# Recognition of a NifU C-terminal domain by a minibinder

The target was a bacterial NIF system FeS cluster assembly NifU C-terminal domain-containing protein.

Target sequence: MEQIIPQQHRELASRIELALSQIRPYLEADAGDITLKEITEDLVVKVELHGSCVDCSLISMTMKGGVESAIKSVAPEIKSIEAINL

Starting binder sequence: DDDEDILRERVIRNFYRFAKQIYRRIRRRLARAAAAGGDDDDDDDDDGDLSDDERRRYRRELEKMERFLERIWERILELRRRRAERRARRAAS

This is the structural model for those sequences.
């Protein structure tokens, strides 16, 4: 929809969306959300985090790191994960 | 489909493992501070790297993380149960 996904990465995007769907309910408990925005040709995955608590708590750091770990578990070929607005 | 549920569990398990790792780190840090400050011959020494306010903050964060980890663990168990049920049905067919 508002995503930028090269055609050759459509299957990869499907796996990433599966990962996001599994963790999204836990983000929504804190009024947060996460959307896949782009997969670059270099295999950088860009996501947007919405409404998450962003103070300097360890819980906030856990959420960011946990998302990356979850995505890499089903998409190990990605180079890195980047949060556009955090 | 079994293949999707395997991926779903892998995702949630890795999410859980990372969160649990952070939880254990905080808990160990709080336990070290409590042991140094909780001995019989100490009374108000804020030793280690945690003040009373920081210990209280970490305690609150641990409580939030415990509820969070419980919800994730319940999802893992549900996915495992569904998979075991499907394996049993395939073996019976």
């Amino acid at each position: 929809m508002e995503q930028i996904i090269p055609q050759q990465h459509r299957e990869l995007a499907s796996r990433i969306e599966l990962a996001l769907s599994q963790i999204r309910p836990y983000l929504e408990a804190d009024a947060g959300d996460i959307t896949l925005k782009e997969i670059t040709e270099d295999l950088v995955v860009k996501v947007e985090l919405h409404g998450s608590c962003v103070d300097c708590s360890l819980i906030s750091m856990t959420m960011k790191g946990g998302v990356e770990s979850a995505i890499k578990s089903v998409a190990p070929e990605i180079k890195s994960i980047e949060a556009i607005n955090l | 489909d079994d293949d999707e549920d395997i991926l779903r569990e892998r995702v949630i398990r890795n999410f859980y493992r990372f969160a649990k790792q952070i939880y254990r780190r905080i808990r160990r840090r709080l336990a070290r501070a409590a042991a140094a400050g909780g001995d019989d011959d100490d009374d108000d020494d804020d030793d280690g790297d945690l003040s009373d306010d920081e210990r209280r903050r970490y305690r609150r964060e641990l409580e939030k993380m415990e509820r969070f980890l419980e919800r994730i663990w319940e999802r893992i168990l549900e996915l495992r149960r569904r998979r075991a049920e499907r394996r049993a049905r395939r073996a019976a067919s």

Nothing was measured in a laboratory: every structure and every effect described here is a computational prediction.

## The hydroxyl groups of target S69 and T62

Introduced into the starting binder, N14E/I22D was a predicted improvement for binding. On the binder's first helix, N14 had made a backbone hydrogen bond to target S69 and rested against S73. E14 also bonded to S69 and lay against target S69, A70 and S73. Where binder I22 had only touched target T62, D22 added a hydrogen bond. On the second helix, binder E61 gained a hydrogen bond to the backbone of target I59. Carboxylates suit hydroxyl partners, but neither mutation could be credited separately. This variant became the running best.

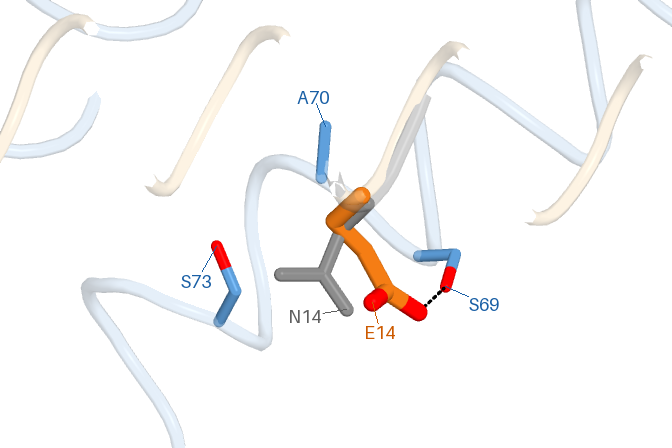
N14E beside target S69, A70 and S73, with the old side chain in gray, the new one in orange and target residues in blue. These views use one predicted model apiece and draw its polar contacts as dashes; a bond that most other predictions lack is treated as absent in the text.

## Around target Y26

The R71M form of the binder was predicted to grip the target far more tightly. Arginine and methionine at this second-helix position both leaned on target Y26, whose ring may have been better served by an uncharged, flexible partner. The benefit could also have been indirect, since binder K64 gained a salt bridge to target D30 and binder E61 a hydrogen bond to the backbone of target L58. R71M was carried forward.

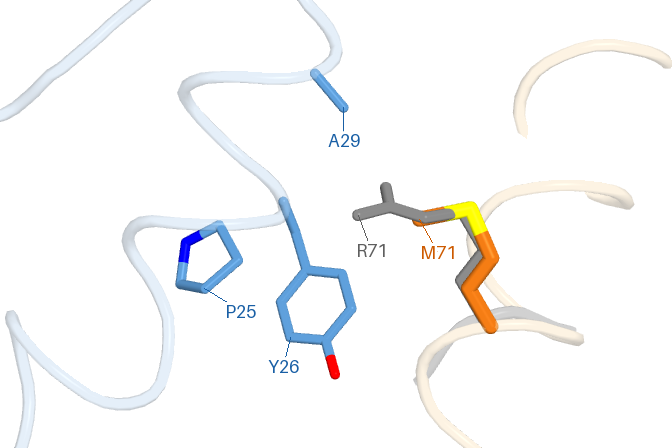
R71M with target P25, Y26 and A29.

## The patch at target V74 and the backbone at L58 and I59

The V11I/E61H variant's computed affinity, compared with that of the running best, was far lower. Binder V11 had sat against target A19, I23 and V74, and the larger isoleucine traded I23 for L18 and Q22. Binder H61 stayed against target L58 and I59 but lacked glutamate's hydrogen bonds to their backbone. These residues begin a target helix, where exposed amides typically welcome a carboxylate, so that loss was a plausible cause.

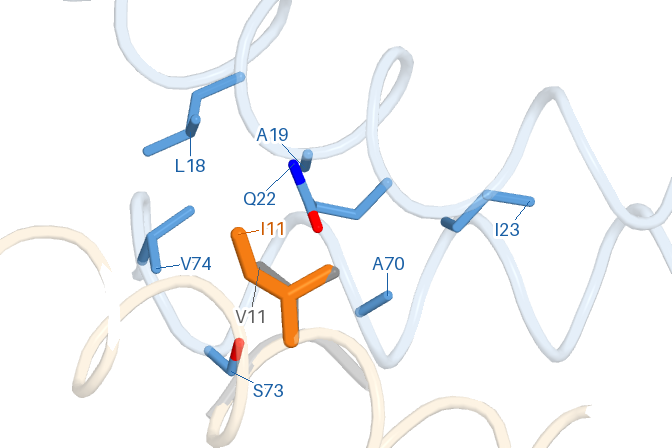
V11I among target L18, A19, Q22, I23 and V74.

E61Q/I72Q was a large setback for predicted binding. Binder Q61 left the backbone of target L58 and I59 and only grazed target Y26 and D30. Farther along the second helix, binder I72 had rested on target Y26, whereas Q72 found no lasting partner. Polar and nonpolar contacts disappeared together, and either loss could have mattered.

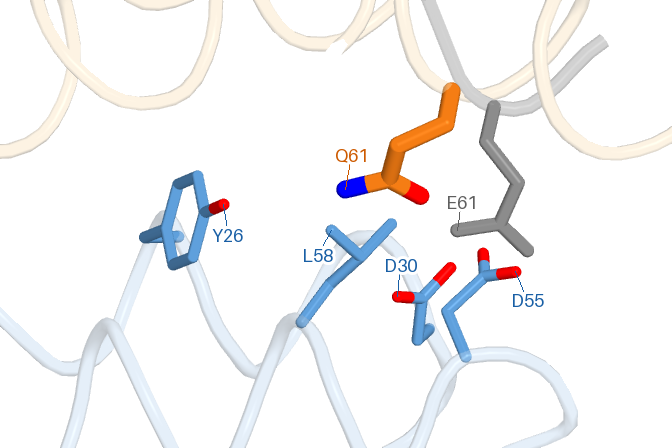
E61Q with target Y26, D30, D55 and L58, the old binder laid onto the new pose.

## A binder loop and the surface around target T62 and M63

The D46N form was expected to hold the target about as tightly as the running best. Neither side chain at this binder loop position made steady contact with the target, which probably explained why removing the charge mattered so little. The mutation was not kept.

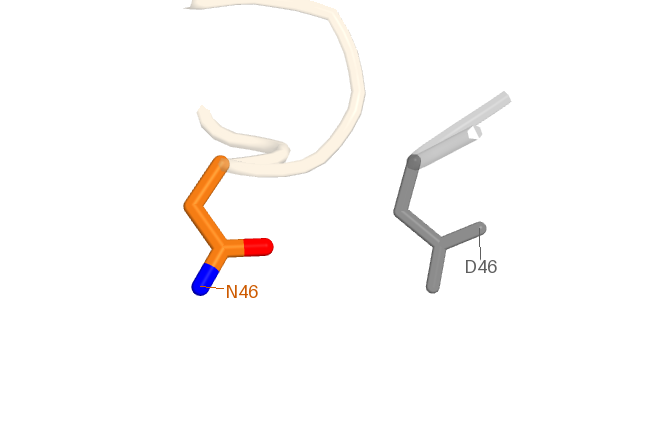
D46N, with the old binder laid onto the new pose and no target residue near enough to be drawn.

The D22Q variant's modelled affinity was about the same as that of the running best. Binder Q22 still touched target T62 but no longer hydrogen-bonded to it, and binder E61 lost its bond to the backbone of target L58. Neither bond therefore seemed essential. The binder retained D22.

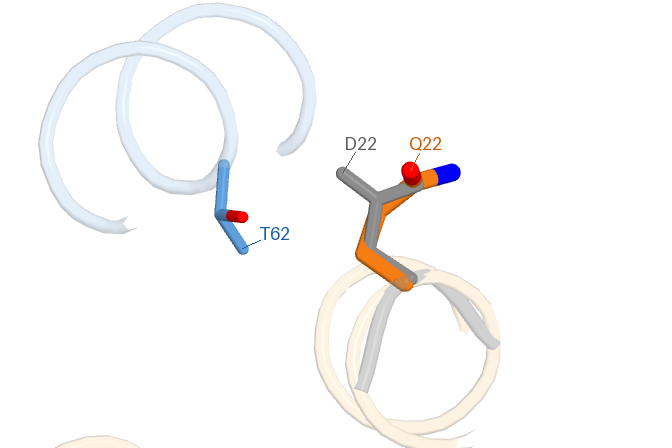
D22Q next to target T62.

Introduced together, F15M/E61K sharply set back predicted binding. The ring of binder F15 had spanned target I23, Y26, M63 and G66; methionine reached A70 but let go of Y26 and M63. Binder K61 hydrogen-bonded to target T62 and the L58 backbone, but glutamate's bond to the I59 backbone was gone. The missing ring, the reversed charge or both could have been responsible.

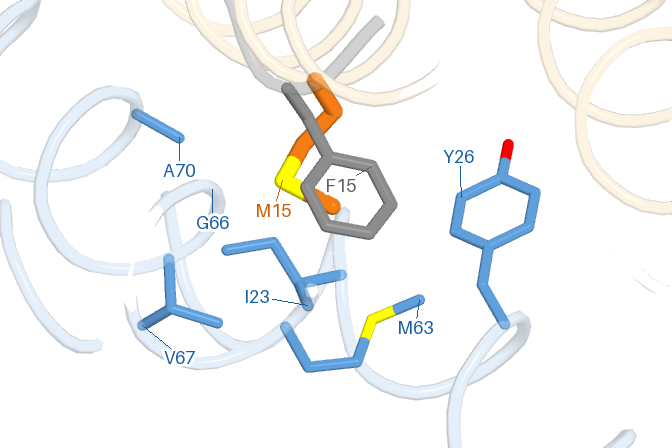
F15M among target I23, Y26, M63, G66 and A70.

The A19M/F68E form gripped the target far less tightly in the prediction. Binder A19 had scarcely reached target T62, while M19 settled against T62 and M63. On the second helix, binder F68 had covered target A29, D30, I59 and M63. E68 gave up that packing and placed a negative charge near target D30, a repulsion that may have outweighed anything the methionine offered.

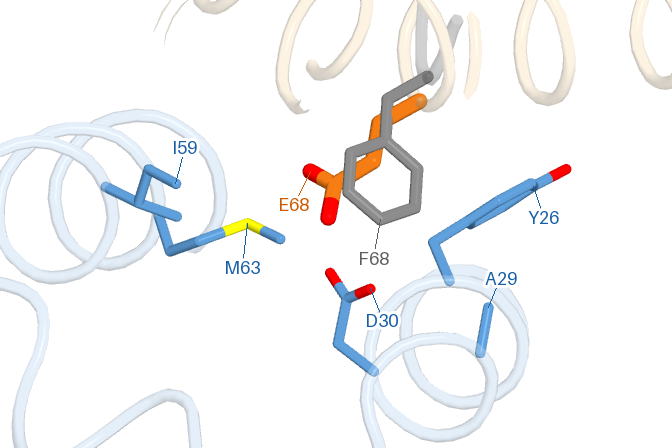
F68E with target Y26, A29, D30, I59 and M63.

The R8I/F68L variant's predicted affinity was higher than that of the running best. Binder I8 touched target L18 and Q22 as arginine had, but without bringing a charge beside the leucine. Binder L68 kept phenylalanine's contact with target M63 and exchanged A29, D30 and I59 for Y26. Binder L7 also reached target R15, and binder M71 reached target A29. A better nonpolar fit was a reasonable explanation, though the share of each mutation was unknown. Both entered the running best.

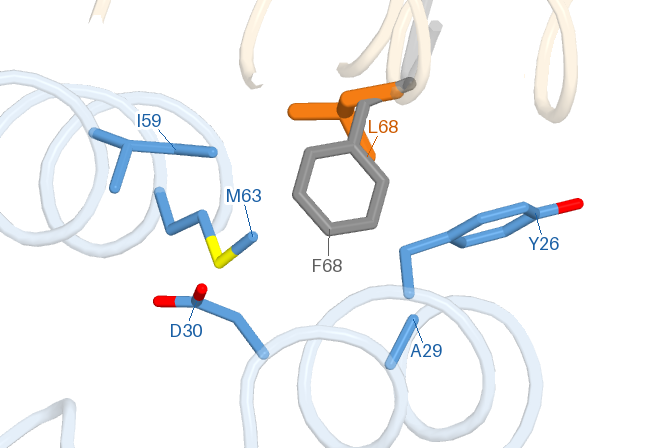
F68L with target Y26, A29, D30, I59 and M63.

## The flanks at target L18, D30 and L58

Introduced into this updated binder, V11I/E61H was a predicted setback. This time I11 kept valine's contacts with target A19, I23 and V74 and added L18, while binder H61 again lacked the hydrogen bonds to the backbone of target L58 and I59. A decline despite preserved packing at binder position 11 pointed toward position 61, although some first-helix contacts were also lost.

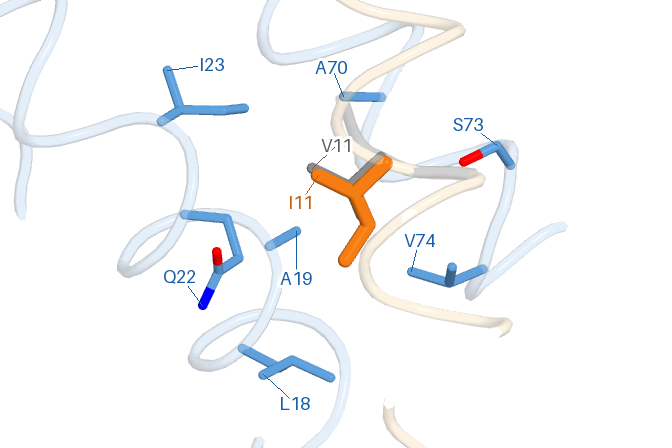
V11I surrounded by target L18, A19, I23 and V74.

The L7F/K64Y form was computed to hold the target less tightly. Binder F7 added target A19 to leucine's contacts with R15, L18 and V74. Binder K64 by now only brushed target D30 and I59, whereas Y64 lay against them and hydrogen-bonded to the backbone of A29 and D30. These gains may have come at the expense of neighbors: binder E61 lost its bond to the target I59 backbone, and binder I8 and M71 parted from target L18 and A29, respectively.

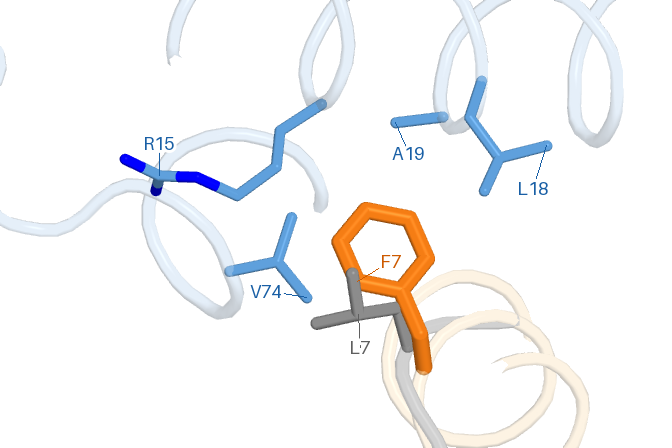
L7F beside target R15, L18, A19 and V74.

## Along the target helix from L58 to V74

The D22E variant's expected affinity roughly matched that of the running best. The longer acid stayed against target T62 without aspartate's hydrogen bond. As with glutamine earlier, this suggested that the bond contributed little. The mutation was not adopted.

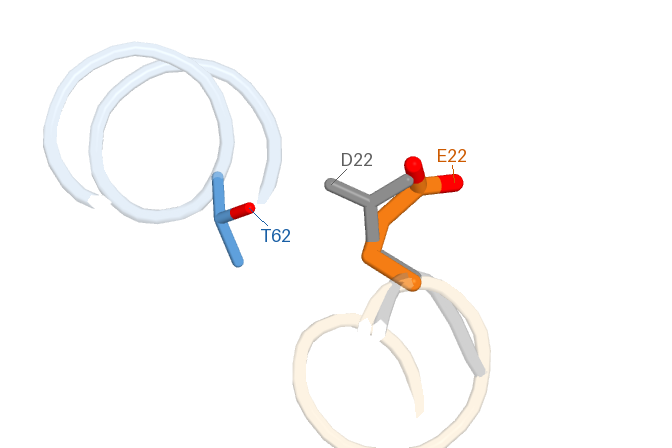
D22E next to target T62.

V11L/I26S was an essentially neutral change for predicted binding. Binder L11 kept valine's partners and added target L18 and Q22, while binder S26 touched target L58 as isoleucine had. Binder E61 lost its bond to the target L58 backbone but kept the bond to I59. Either both positions were tolerant or their effects cancelled, and neither mutation was carried forward.

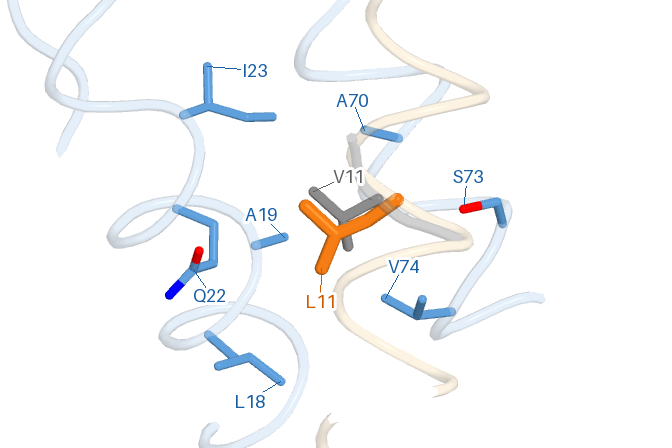
V11L among target L18, A19, Q22, I23 and V74.

The R17T form was predicted to grip the target about as tightly as the running best. Binder R17 had only skimmed target S69, and T17 made no persistent contact, so there was apparently little to lose at this first-helix position. R17 stayed.

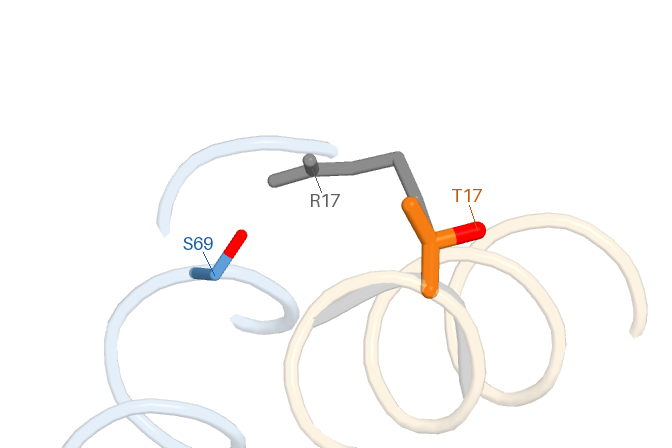
R17T near target S69.

## Across the target helices bearing I23 and M63

The I8L/K64R variant's modelled affinity was lower than that of the running best. Binder L8 met target L18 and Q22 just as isoleucine had. Binder R64 turned lysine's glancing contacts into a salt bridge with target D30 and packing against I59. Binder L7 lost target R15 and binder M71 lost target A29, but the contacts did not clearly explain the decline.

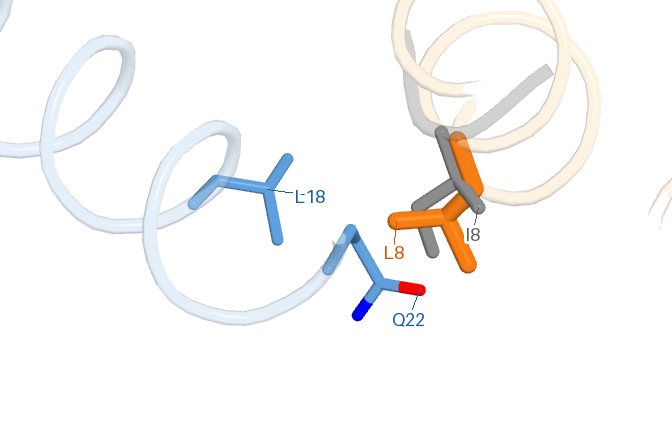
I8L beside target L18 and Q22.

Introduced into the running best, F15I/E61M was a large predicted setback. Binder F15 had contacted target I23, Y26 and G66; isoleucine added M63, V67 and A70 but lost Y26. Binder M61 lay against target L58 and I59 without glutamate's backbone hydrogen bonds. Wider nonpolar contact seemingly could not replace the aromatic ring, the carboxylate or the two together.

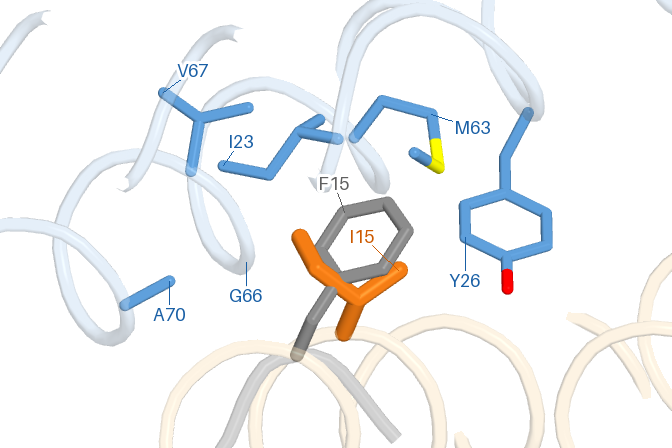
F15I among target I23, Y26, M63, G66, V67 and A70.

The I8T/E14D form was expected to grip the target less tightly. Binder T8 kept target Q22 but lost isoleucine's contact with target L18, from which binder E4 and L7 also withdrew. Binder D14, shorter than glutamate, left target S69 and A70 and hydrogen-bonded to S73 instead. Uncovering the leucine and shortening the acid's reach were both plausible costs.

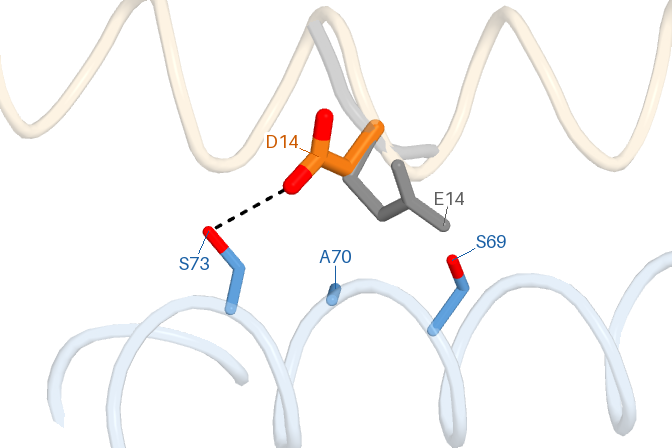
E14D with target S69, A70 and S73.

The F15W/D22E variant's computed affinity fell below that of the running best. Binder W15 kept phenylalanine's partners and added target M63, while binder E22 again touched target T62 without a hydrogen bond. Because D22E alone had been neutral, tryptophan was the likelier cause. Its bulk may have shifted the second helix, where binder E61 lost its bond to target L58 and binder M71 lost target A29.

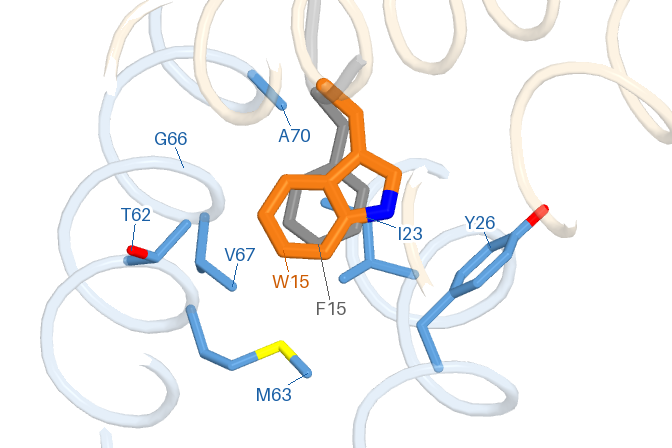
F15W among target I23, Y26, T62, M63 and G66.

A19T/K64Y was a major setback for modelled binding. Binder T19, like alanine, hardly reached target T62. Binder Y64 pressed on target I59, which lysine had only brushed, but made none of the hydrogen bonds seen in the earlier tyrosine variant. Binder E61 again lost its bond to the target I59 backbone, and binder M65 also parted from I59. The recurrence suggested that tyrosine disturbed this site, although K64Y was never tested alone.

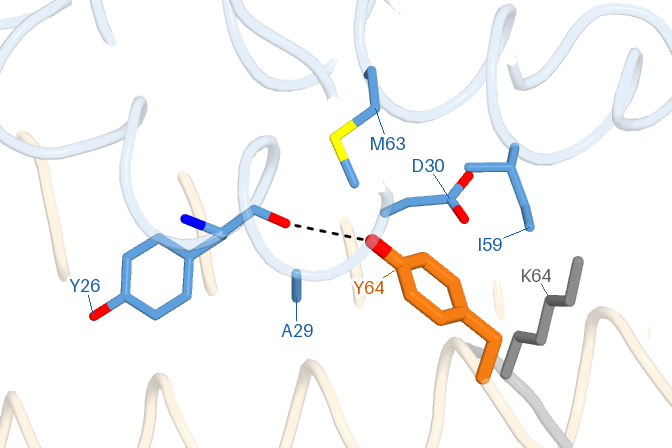
K64Y with target Y26, A29, D30, I59 and M63.

## The whole interface

The best design overall carried R8I/N14E/I22D/F68L/R71M. It was predicted to bind far better than the starting binder, and its interface was modelled with confidence.

Final binder sequence: DDDEDILIERVIREFYRFAKQDYRRIRRRLARAAAAGGDDDDDDDDDGDLSDDERRRYRRELEKMERLLEMIWERILELRRRRAERRARRAAS

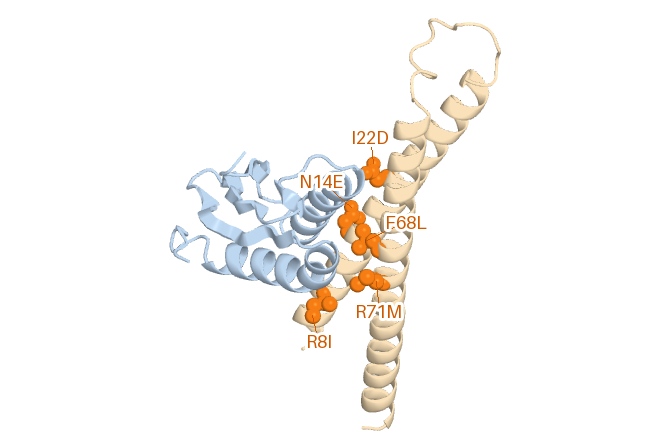
The whole final complex, with the target in pale blue, the binder in pale orange and the side chains that differ from the start as orange spheres.

On the binder's first helix, the predictions favored a nonpolar face: L7 and I8 over target L18, valine or perhaps leucine at position 11 against target I23 and V74, and F15 and F18 over the surface around target G66. Every variant that replaced binder F15 fared worse, though each carried a second mutation. Binder E14 suited target S69, while aspartate, glutamate and glutamine at binder position 22 served about equally beside target T62.

On the second helix, the predictions favored uncharged, nonpolar side chains at binder positions 68, 71 and 72 around target Y26, with R71M the only gain traced to a single mutation. They also favored binder E61 at the backbone of target L58 and I59. Its bond to L58 appeared dispensable, but every variant that lost the bond to I59 was predicted to bind less well.

Judging from paired mutations, the changes to avoid were replacing binder E61 or F15, putting an acid at binder position 68 near target D30, making binder position 8 or 72 polar, and substituting tyrosine or arginine for binder K64. Added contacts often came with no predicted gain, so the predictions favored preserving the nonpolar fit and the carboxylate at the start of the target helix over simply touching more of the target.